# Designing a minibinder for a core-binding domain

The target is a core-binding (CB) domain-containing protein from Gammaproteobacteria.

Target sequence: MVASPFIEEIRRDMRLRGYAIKTEKTYLHWIRRYIYFIGRKHPADVPVERVTEYLTYLAAGRAVAVNTQKIVLNALSYLYSKFLGVALGDLNFSLATNTGSAFCWDKQSA

Starting binder sequence: SRAAFEALERARVDQLGRLARAAGLSPEDMKRSVRRLFEVVREGKMSLEDAQPIISLLASILRHRIRKRAAQ

Computed backbone of the complex, before any changes:
Amino acid sequence: MVASPFIEEIRRDMRLRGYAIKTEKTYLHWIRRYIYFIGRKHPADVPVERVTEYLTYLAAGRAVAVNTQKIVLNALSYLYSKFLGVALGDLNFSLATNTGSAFCWDKQSA
Amino acid sequence: SRAAFEALERARVDQLGRLARAAGLSPEDMKRSVRRLFEVVREGKMSLEDAQPIISLLASILRHRIRKRAAQ
């Protein structure tokens, strides 16, 4: 399997944040799948409803188990809110982002 | 309750449709995607608890795209 530079950056970021190796492998698996689903485009450059389209495709079209759907949601939430935090922080970096605390729910499953 | 679920669905469909329009995306495509999400929940293939964070994530991304466009 040929790792892309983008995937390697994600792997490094997850290790820096202290994610378990099993979580890293699982998240990278689903992030790769998602990238293929959106046509190998950068996730920041596609219409955001692609996230919803992928998850409904998995649930209804591929009938994946509910626990798998939760895993995929967590992986995509990490991708957009933690790794690509660009969409949330870099554009505005403003203190106004802190008013959307509900968006930082990557630990709500804990 | 069924009424509460339908009210939530309508509110989220309208909310995300408005955000999509403001972000320069198709409001109809967004509404269709959100309605399909709620249908998957209604079919029992996803919990409402899991669907709500998806909606929140979409809204957050859309709001940042709107701010990005306004800043340019």
């Amino acid at each position: 399997m040929v790792a892309s530079p983008f995937i390697e950056e994600i792997r490094r970021d997850m290790r820096l944040r202290g994610y378990a190796i099993k979580t890293e492998k699982t998240y990278l698996h689903w992030i790769r799948r998602y990238i293929y689903f959106i046509g190998r485009k950068h996730p920041a450059d596609v219409p955001v409803e692609r996230v919803t389209e992928y998850l409904t495709y998995l649930a209804a079209g591929r009938a994946v188990a509910v626990n798998t759907q939760k895993i995929v949601l967590n992986a995509l939430s990490y991708l957009y809110s933690k790794f690509l935090g660009v969409a949330l922080g870099d554009l505005n970096f403003s203190l106004a982002t802190n008013t959307g605390s509900a968006f930082c729910w990557d630990k709500q499953s804990a | 309750s069924r009424a509460a679920f339908e009210a939530l669905e309508r509110a989220r469909v309208d909310q995300l449709g408005r955000l999509a329009r403001a972000a320069g995306l198709s409001p109809e495509d967004m509404k269709r995607s959100v309605r399909r999400l709620f249908e998957v929940v209604r079919e029992g293939k996803m919990s409402l608890e899991d669907a709500q964070p998806i909606i929140s994530l979409l809204a957050s991304i859309l709001r940042h795209r709107i701010r990005k466009r306004a800043a340019q």

All structures and outcomes here are computed predictions, not laboratory measurements.

## The binder's third helix and nearby positions

Q: The starting binder is the incumbent, the design to beat, and has no reliable placement on the target. Do Lys45→Thr in its loop, with Pro53→Leu and Arg65→Asn in helix 3, make it stickier?

A: No, it is predicted to be less sticky. Placement remains uncertain, so contacts cannot explain why.

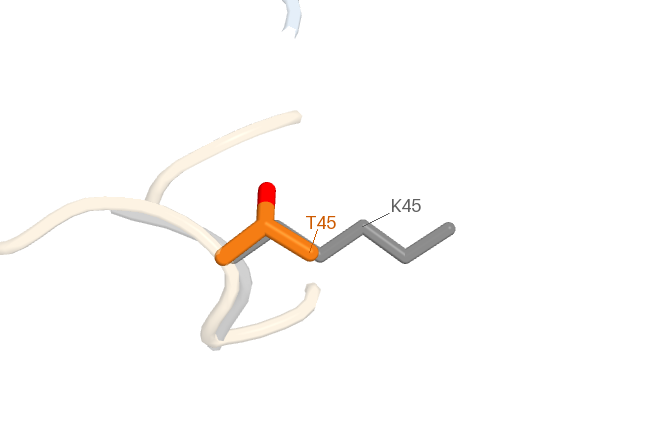
Binder Lys45→Thr is overlaid on the new pose, old side chain gray and new orange, with no target residues (blue in other close-ups) near enough to draw. Dashes in these pictures mark polar contacts in a single prediction; a bond that most other predictions lack is treated as absent in the text.

Q: Loop residue Met46 has no established target partner. Is the Met46→Leu variant predicted to bind more strongly?

A: No, it appears to bind more weakly. The change keeps a hydrophobic side chain but yields no dependable pose.

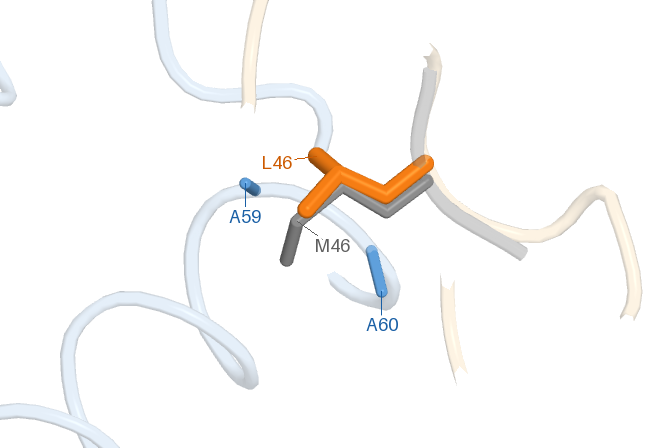
Binder Met46→Leu is overlaid on the new pose near target Ala59 and Ala60.

Q: My colleague thinks Ser60→Asp, His64→Glu and Arg67→Val, at helix 3 positions without known contacts, weaken predicted binding. Is that true?

A: Yes, the prediction agrees. The helix becomes more acidic, but without a trustworthy pose the cause stays open.

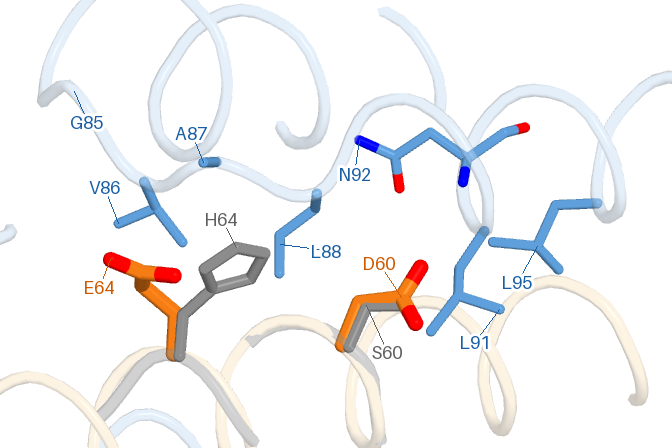
Binder Ser60→Asp and His64→Glu are overlaid on the new pose near target Val86, Leu88 and Asn92.

Q: Do Ile54→Ser, Arg67→Met and Lys68→Arg, also in helix 3 and without assigned partners, make the binder stickier?

A: No, it is modelled as less sticky. The binder still finds no definite site, and no single change can be blamed.

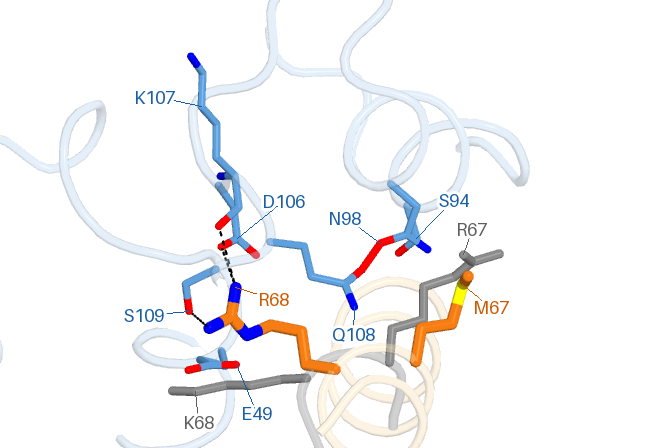
Binder Arg67→Met and Lys68→Arg are overlaid on the new pose near target Glu49, Asp106 and Lys107.

Q: Ser60 has no established contact. Is the Ser60→Phe variant predicted to bind more strongly?

A: No, it appears comparable. An aromatic ring offers more nonpolar surface, yet placement stays unresolved and the incumbent remains.

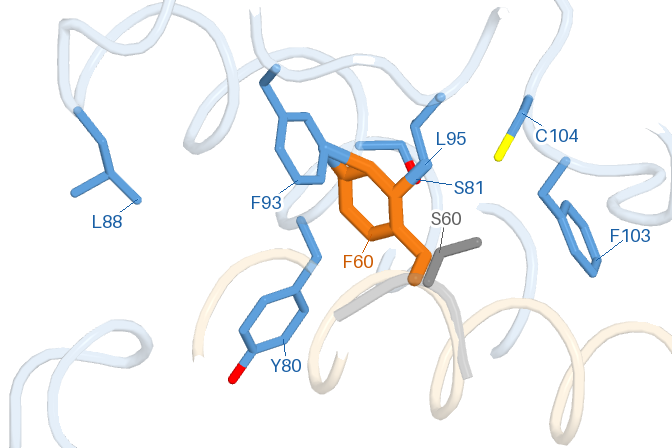
Binder Ser60→Phe is shown near target Tyr80, Leu88 and Phe93.

Q: Is my colleague right to expect poorer binding from Leu37→Thr in helix 2, with Ile61→Tyr and Arg65→Met in helix 3, all lacking defined contacts?

A: Yes, predicted binding weakens. There is again no reliable interface to explain it.

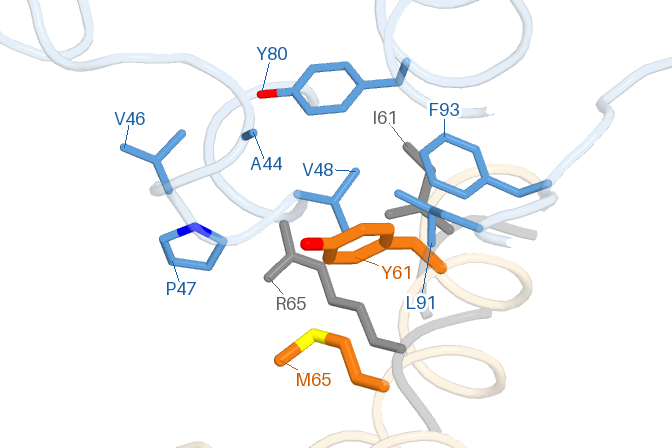
Binder Ile61→Tyr and Arg65→Met are shown near target Pro47, Val48 and Tyr80.

Q: Do Leu58→Glu, Ser60→Thr and Arg67→Asn, at helix 3 positions with no known partners, make the binder stickier?

A: No, it is computed to be less sticky. Its position remains too uncertain to suggest a reason.

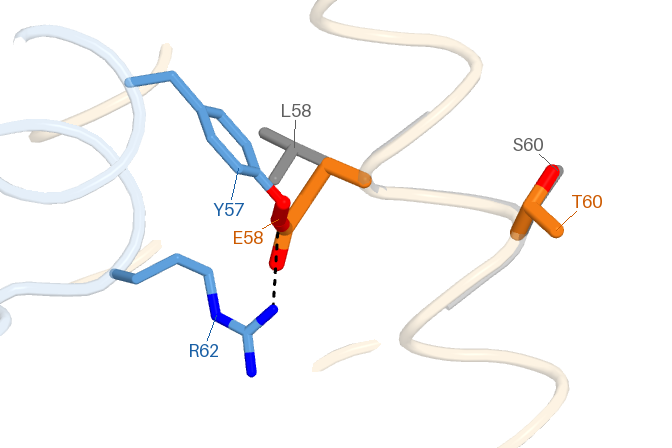
Binder Leu58→Glu and Ser60→Thr are overlaid on the new pose near target Tyr57 and Arg62.

Q: Asp50, early in helix 3, has no established contact either. Is the Asp50→Ile variant predicted to bind more strongly?

A: Yes, it appears to bind far more strongly and becomes the incumbent. The binder now has a defined pose, with Ile50 resting against target Val66, Gln69 and Lys70. An uncharged side chain probably suits the valine and the nonpolar stems of the other two, whereas burying a carboxylate is costly.

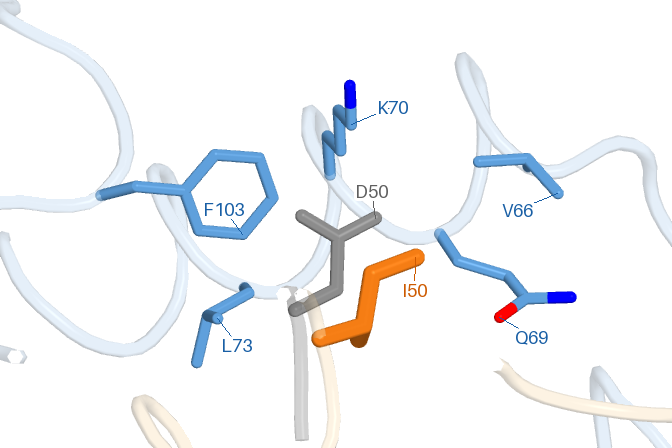
Binder Asp50→Ile is shown with target Val66, Gln69, Lys70 and Leu73.

Q: Ile50 lies against target Val66, Gln69 and Lys70. Does Ile50→Ala bind more poorly, as my colleague thinks?

A: Yes, predicted binding is far weaker, so Ile50 stays. Alanine only grazes target Gln69. Binder Leu37 also loses target Thr56, binder Met46 loses target Leu55, and binder Lys45 loses its backbone hydrogen bond to target Gln69. Removing the charge is apparently insufficient: position 50 also needs reach.

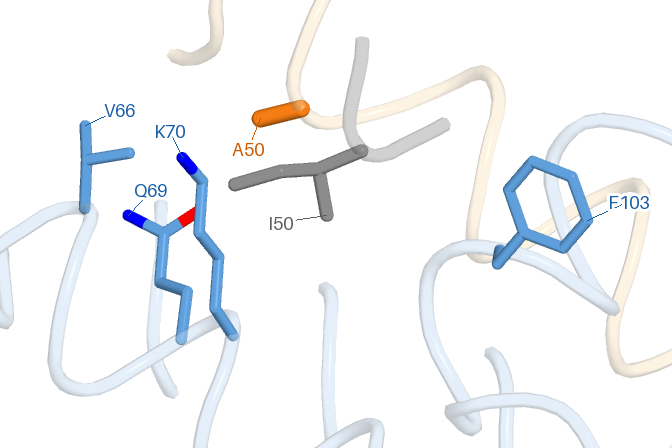
Binder Ile50→Ala is shown with target Val66, Gln69 and Lys70.

## The target surface around Val48 and Thr56

Q: In helix 2, Met30 contacts target Glu49, Arg36 brushes target Thr56 and Ala60, and Leu37 meets target Thr52 and Thr56. Do Met30→Tyr, Arg36→Lys and Leu37→Gln make the binder stickier?

A: No, it is predicted to be far less sticky. The pose moves, Tyr30 and Lys36 make no lasting contact, and Gln37 keeps only target Thr52. Binder Ser33 loses its hydrogen bond to target Glu53. This face of the helix probably fits less closely, though the changes cannot be judged separately.

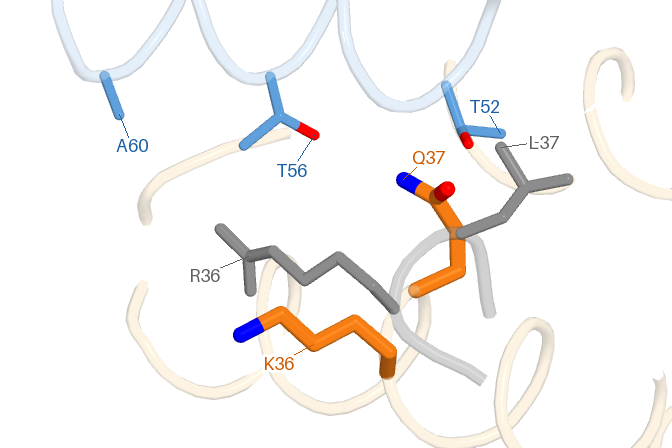
Binder Arg36→Lys and Leu37→Gln are shown with target Thr52, Thr56 and Ala60.

Q: Loop residue Leu25 skims target Val48; in helix 3, Pro53 skims target Leu73 and Leu58 leans on target Val48. Is the variant with Leu25→Glu, Pro53→Arg and Leu58→Ser predicted to bind more strongly?

A: Yes, it appears to, and all three changes enter the incumbent. In a shifted pose, Glu25 meets target Pro47 and hydrogen-bonds to the target Val48 backbone, despite the like charge of target Glu49 nearby. Arg53 lies along target Leu73 and hydrogen-bonds to target Asn74, while Ser58 makes only faint contact.

Binder Met30 gains target Val48 and binder Leu57 gains target Leu76, although binder Ile50 loses target Gln69 and binder Ser33 loosens. New hydrogen bonds and removing a proline from a helix may both help, but no change is isolated.

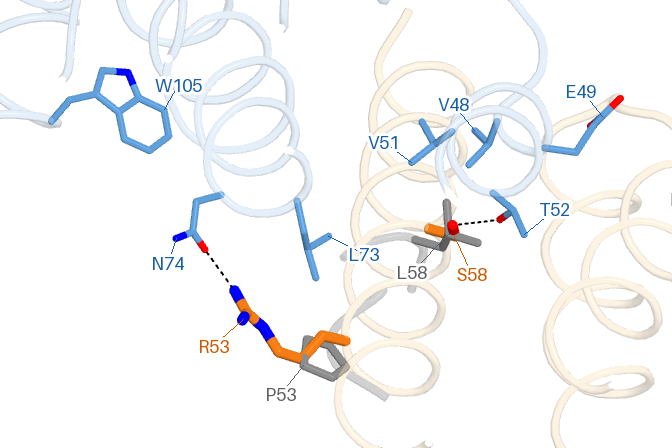
Binder Pro53→Arg and Leu58→Ser are shown with target Val48, Thr52, Leu73 and Asn74.

Q: In helix 2, Asp29 sits against the like-charged target Glu49, and Ser33 brushes target Glu49, Thr52 and Glu53. In helix 3, Ile54 contacts target Thr52, Leu55 and Leu73. Is my colleague right that Asp29→Ser, Ser33→His and Ile54→Thr weaken binding?

A: No, predicted binding is comparable, and the incumbent stays. Ser29 hydrogen-bonds to target Glu49 and His33 fits more closely, but Thr54 loses target Leu73. Reduced repulsion may offset the lost hydrophobic contact.

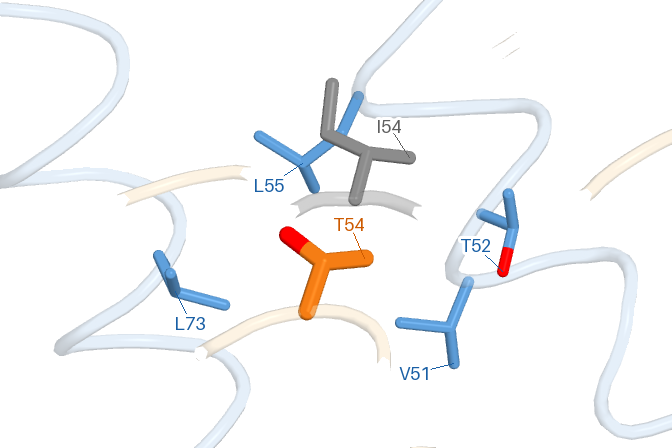
Binder Ile54→Thr is shown with target Val51, Thr52, Leu55 and Leu73.

Q: Loop residue Lys45 touches target Ala60 and makes a backbone hydrogen bond to target Gln69. Does Lys45→Phe make the binder stickier?

A: No, it is modelled as about equally sticky and is not kept. Phenylalanine preserves both interactions and adds target Ala59. The backbone bond, available to either residue, may matter more than the side chain.

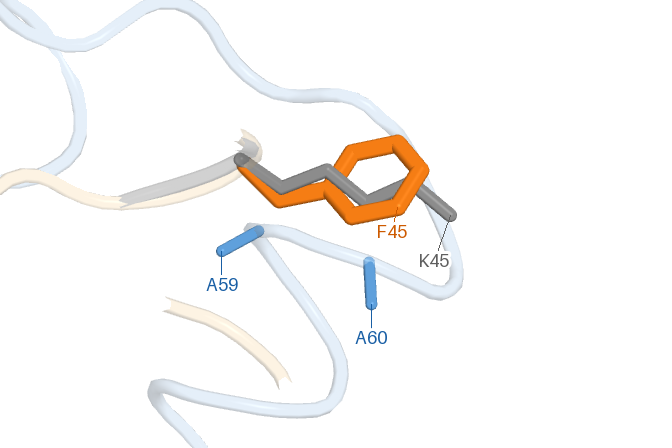
Binder Lys45→Phe is overlaid on the new pose beside target Ala59 and Ala60.

Q: Ser33 lightly touches target Glu49, Thr52 and Glu53. Is Ser33→His alone predicted to bind more strongly?

A: No, it appears comparable, so serine stays. Histidine sits more snugly against the same residues, but covering this polar patch may gain little, since it displaces water.

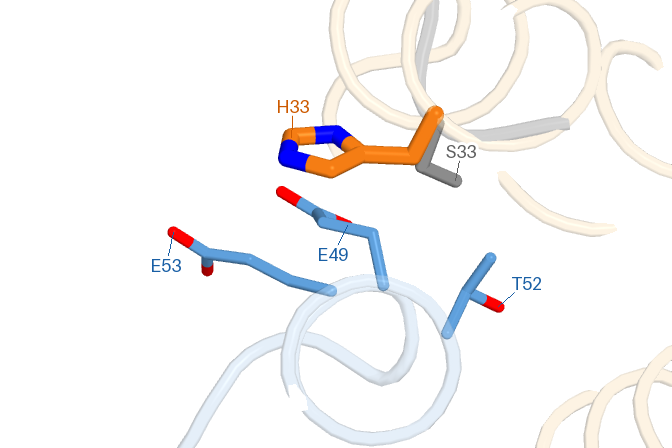
Binder Ser33→His is shown with target Glu49, Thr52 and Glu53.

## The target contacts of helix 3

Q: Arg21 in helix 1 has no steady target partner, and Ile54 contacts target Thr52, Leu55 and Leu73. Arg65 touches target Val48 and hydrogen-bonds to the backbone of target Pro43, Ala44 and Val46. Do Arg21→Glu, Ile54→Ala and Arg65→Leu weaken binding, as my colleague believes?

A: No, computed binding is comparable, and the incumbent stands. Glu21 remains unengaged, Ala54 and Leu65 make only glancing contacts, and the Arg65 hydrogen bonds vanish. As the pose shifts, binder Ser33 bonds to the target Glu53 backbone and binder Ile50 regains target Gln69. These gains may compensate, though the contacts do not fully explain the tie.

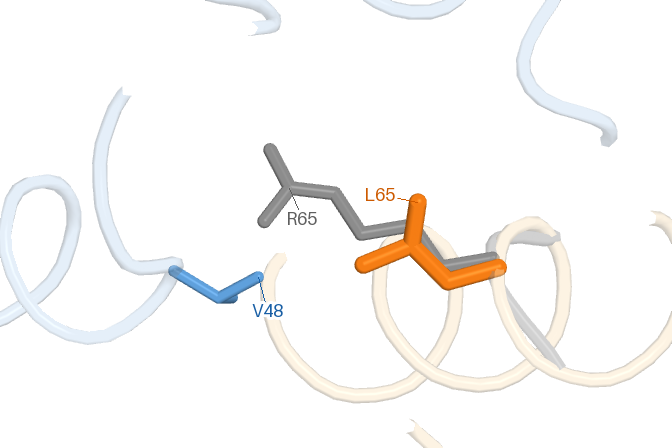
Binder Arg65→Leu is overlaid on the new pose beside target Val48.

Q: Ala11 in helix 1 has no steady target contact, Ile50 rests on target Lys70, and Ile54 meets target Thr52, Leu55 and Leu73. Do Ala11→Arg, Ile50→Asn and Ile54→Met make the binder stickier?

A: No, predicted stickiness is about equal, and none is kept. Arg11 stays unengaged, while Met54 adds target Val51. Asn50 contacts target Leu73 and hydrogen-bonds to target Gln69 and the target Val66 backbone. At least in this combination, a neutral amide seems able to replace isoleucine by pairing with the site's polar groups.

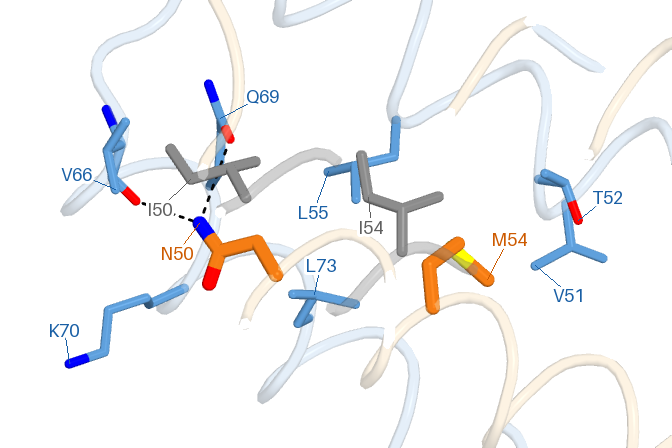
Binder Ile50→Asn and Ile54→Met are shown with target Val51, Leu55, Val66, Gln69 and Leu73.

Q: Ser58 grazes target Val48, Val51 and Thr52. Is the Ser58→Val variant predicted to bind more strongly?

A: No, it appears comparable, so serine remains. Val58 nestles against both target valines, but binder Glu25 loses target Pro47 and binder Asp29 loses close contact with target Glu49. The gains and losses may cancel.

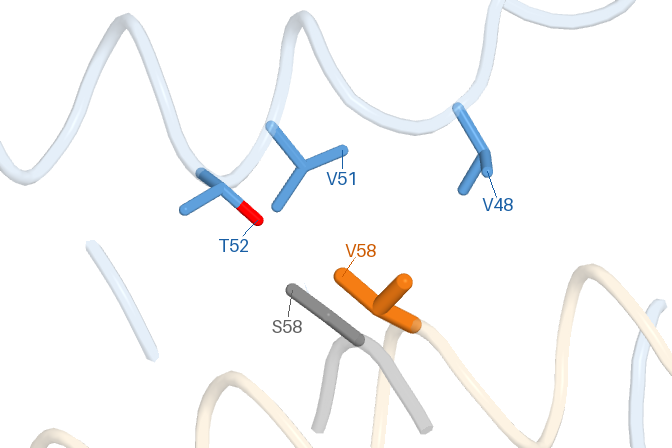
Binder Ser58→Val is shown with target Val48, Val51 and Thr52.

## The whole interface

The best design carries Leu25→Glu, Asp50→Ile, Pro53→Arg and Leu58→Ser. It has a well-defined modelled interface and is predicted to bind far more strongly than the starting binder.

Final binder sequence: SRAAFEALERARVDQLGRLARAAGESPEDMKRSVRRLFEVVREGKMSLEIAQRIISLSASILRHRIRKRAAQ

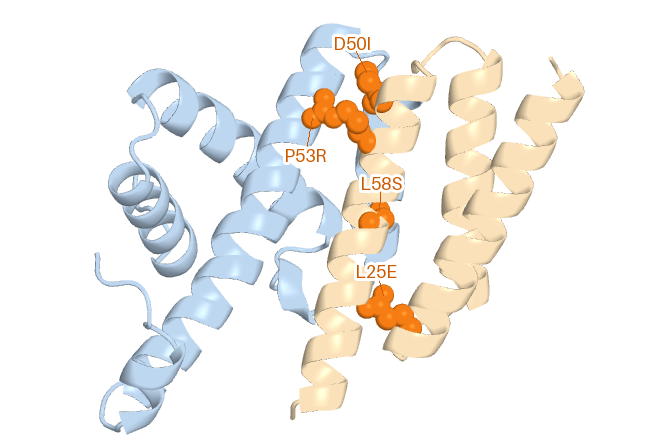
The final complex shows the target in pale blue and the binder in pale orange, with changed side chains as orange spheres.

The predictions most clearly favor an uncharged side chain longer than alanine at binder position 50, near target Val66, Gln69 and Lys70. Isoleucine serves, as does asparagine in one combination; aspartate and alanine are best avoided.

The favored design also sets hydrophobic binder residues Met46, Ile54, Leu57, Ile61 and Leu62 against a patch including target Val48, Leu55, Leu73, Leu76 and Tyr80. Binder Met30, Arg36, Leu37 and Val40 cover the target from Val48 to Ala60, and changing the first three together is strongly disfavored. Binder Glu25, Arg53, Arg65 and the Lys45 backbone supply hydrogen bonds, though none is shown to be essential.

Binder positions 54 and 65 tolerate substitution in some combinations, and extra bulk at binder positions 33, 45 or 58 adds contact without improving predicted binding.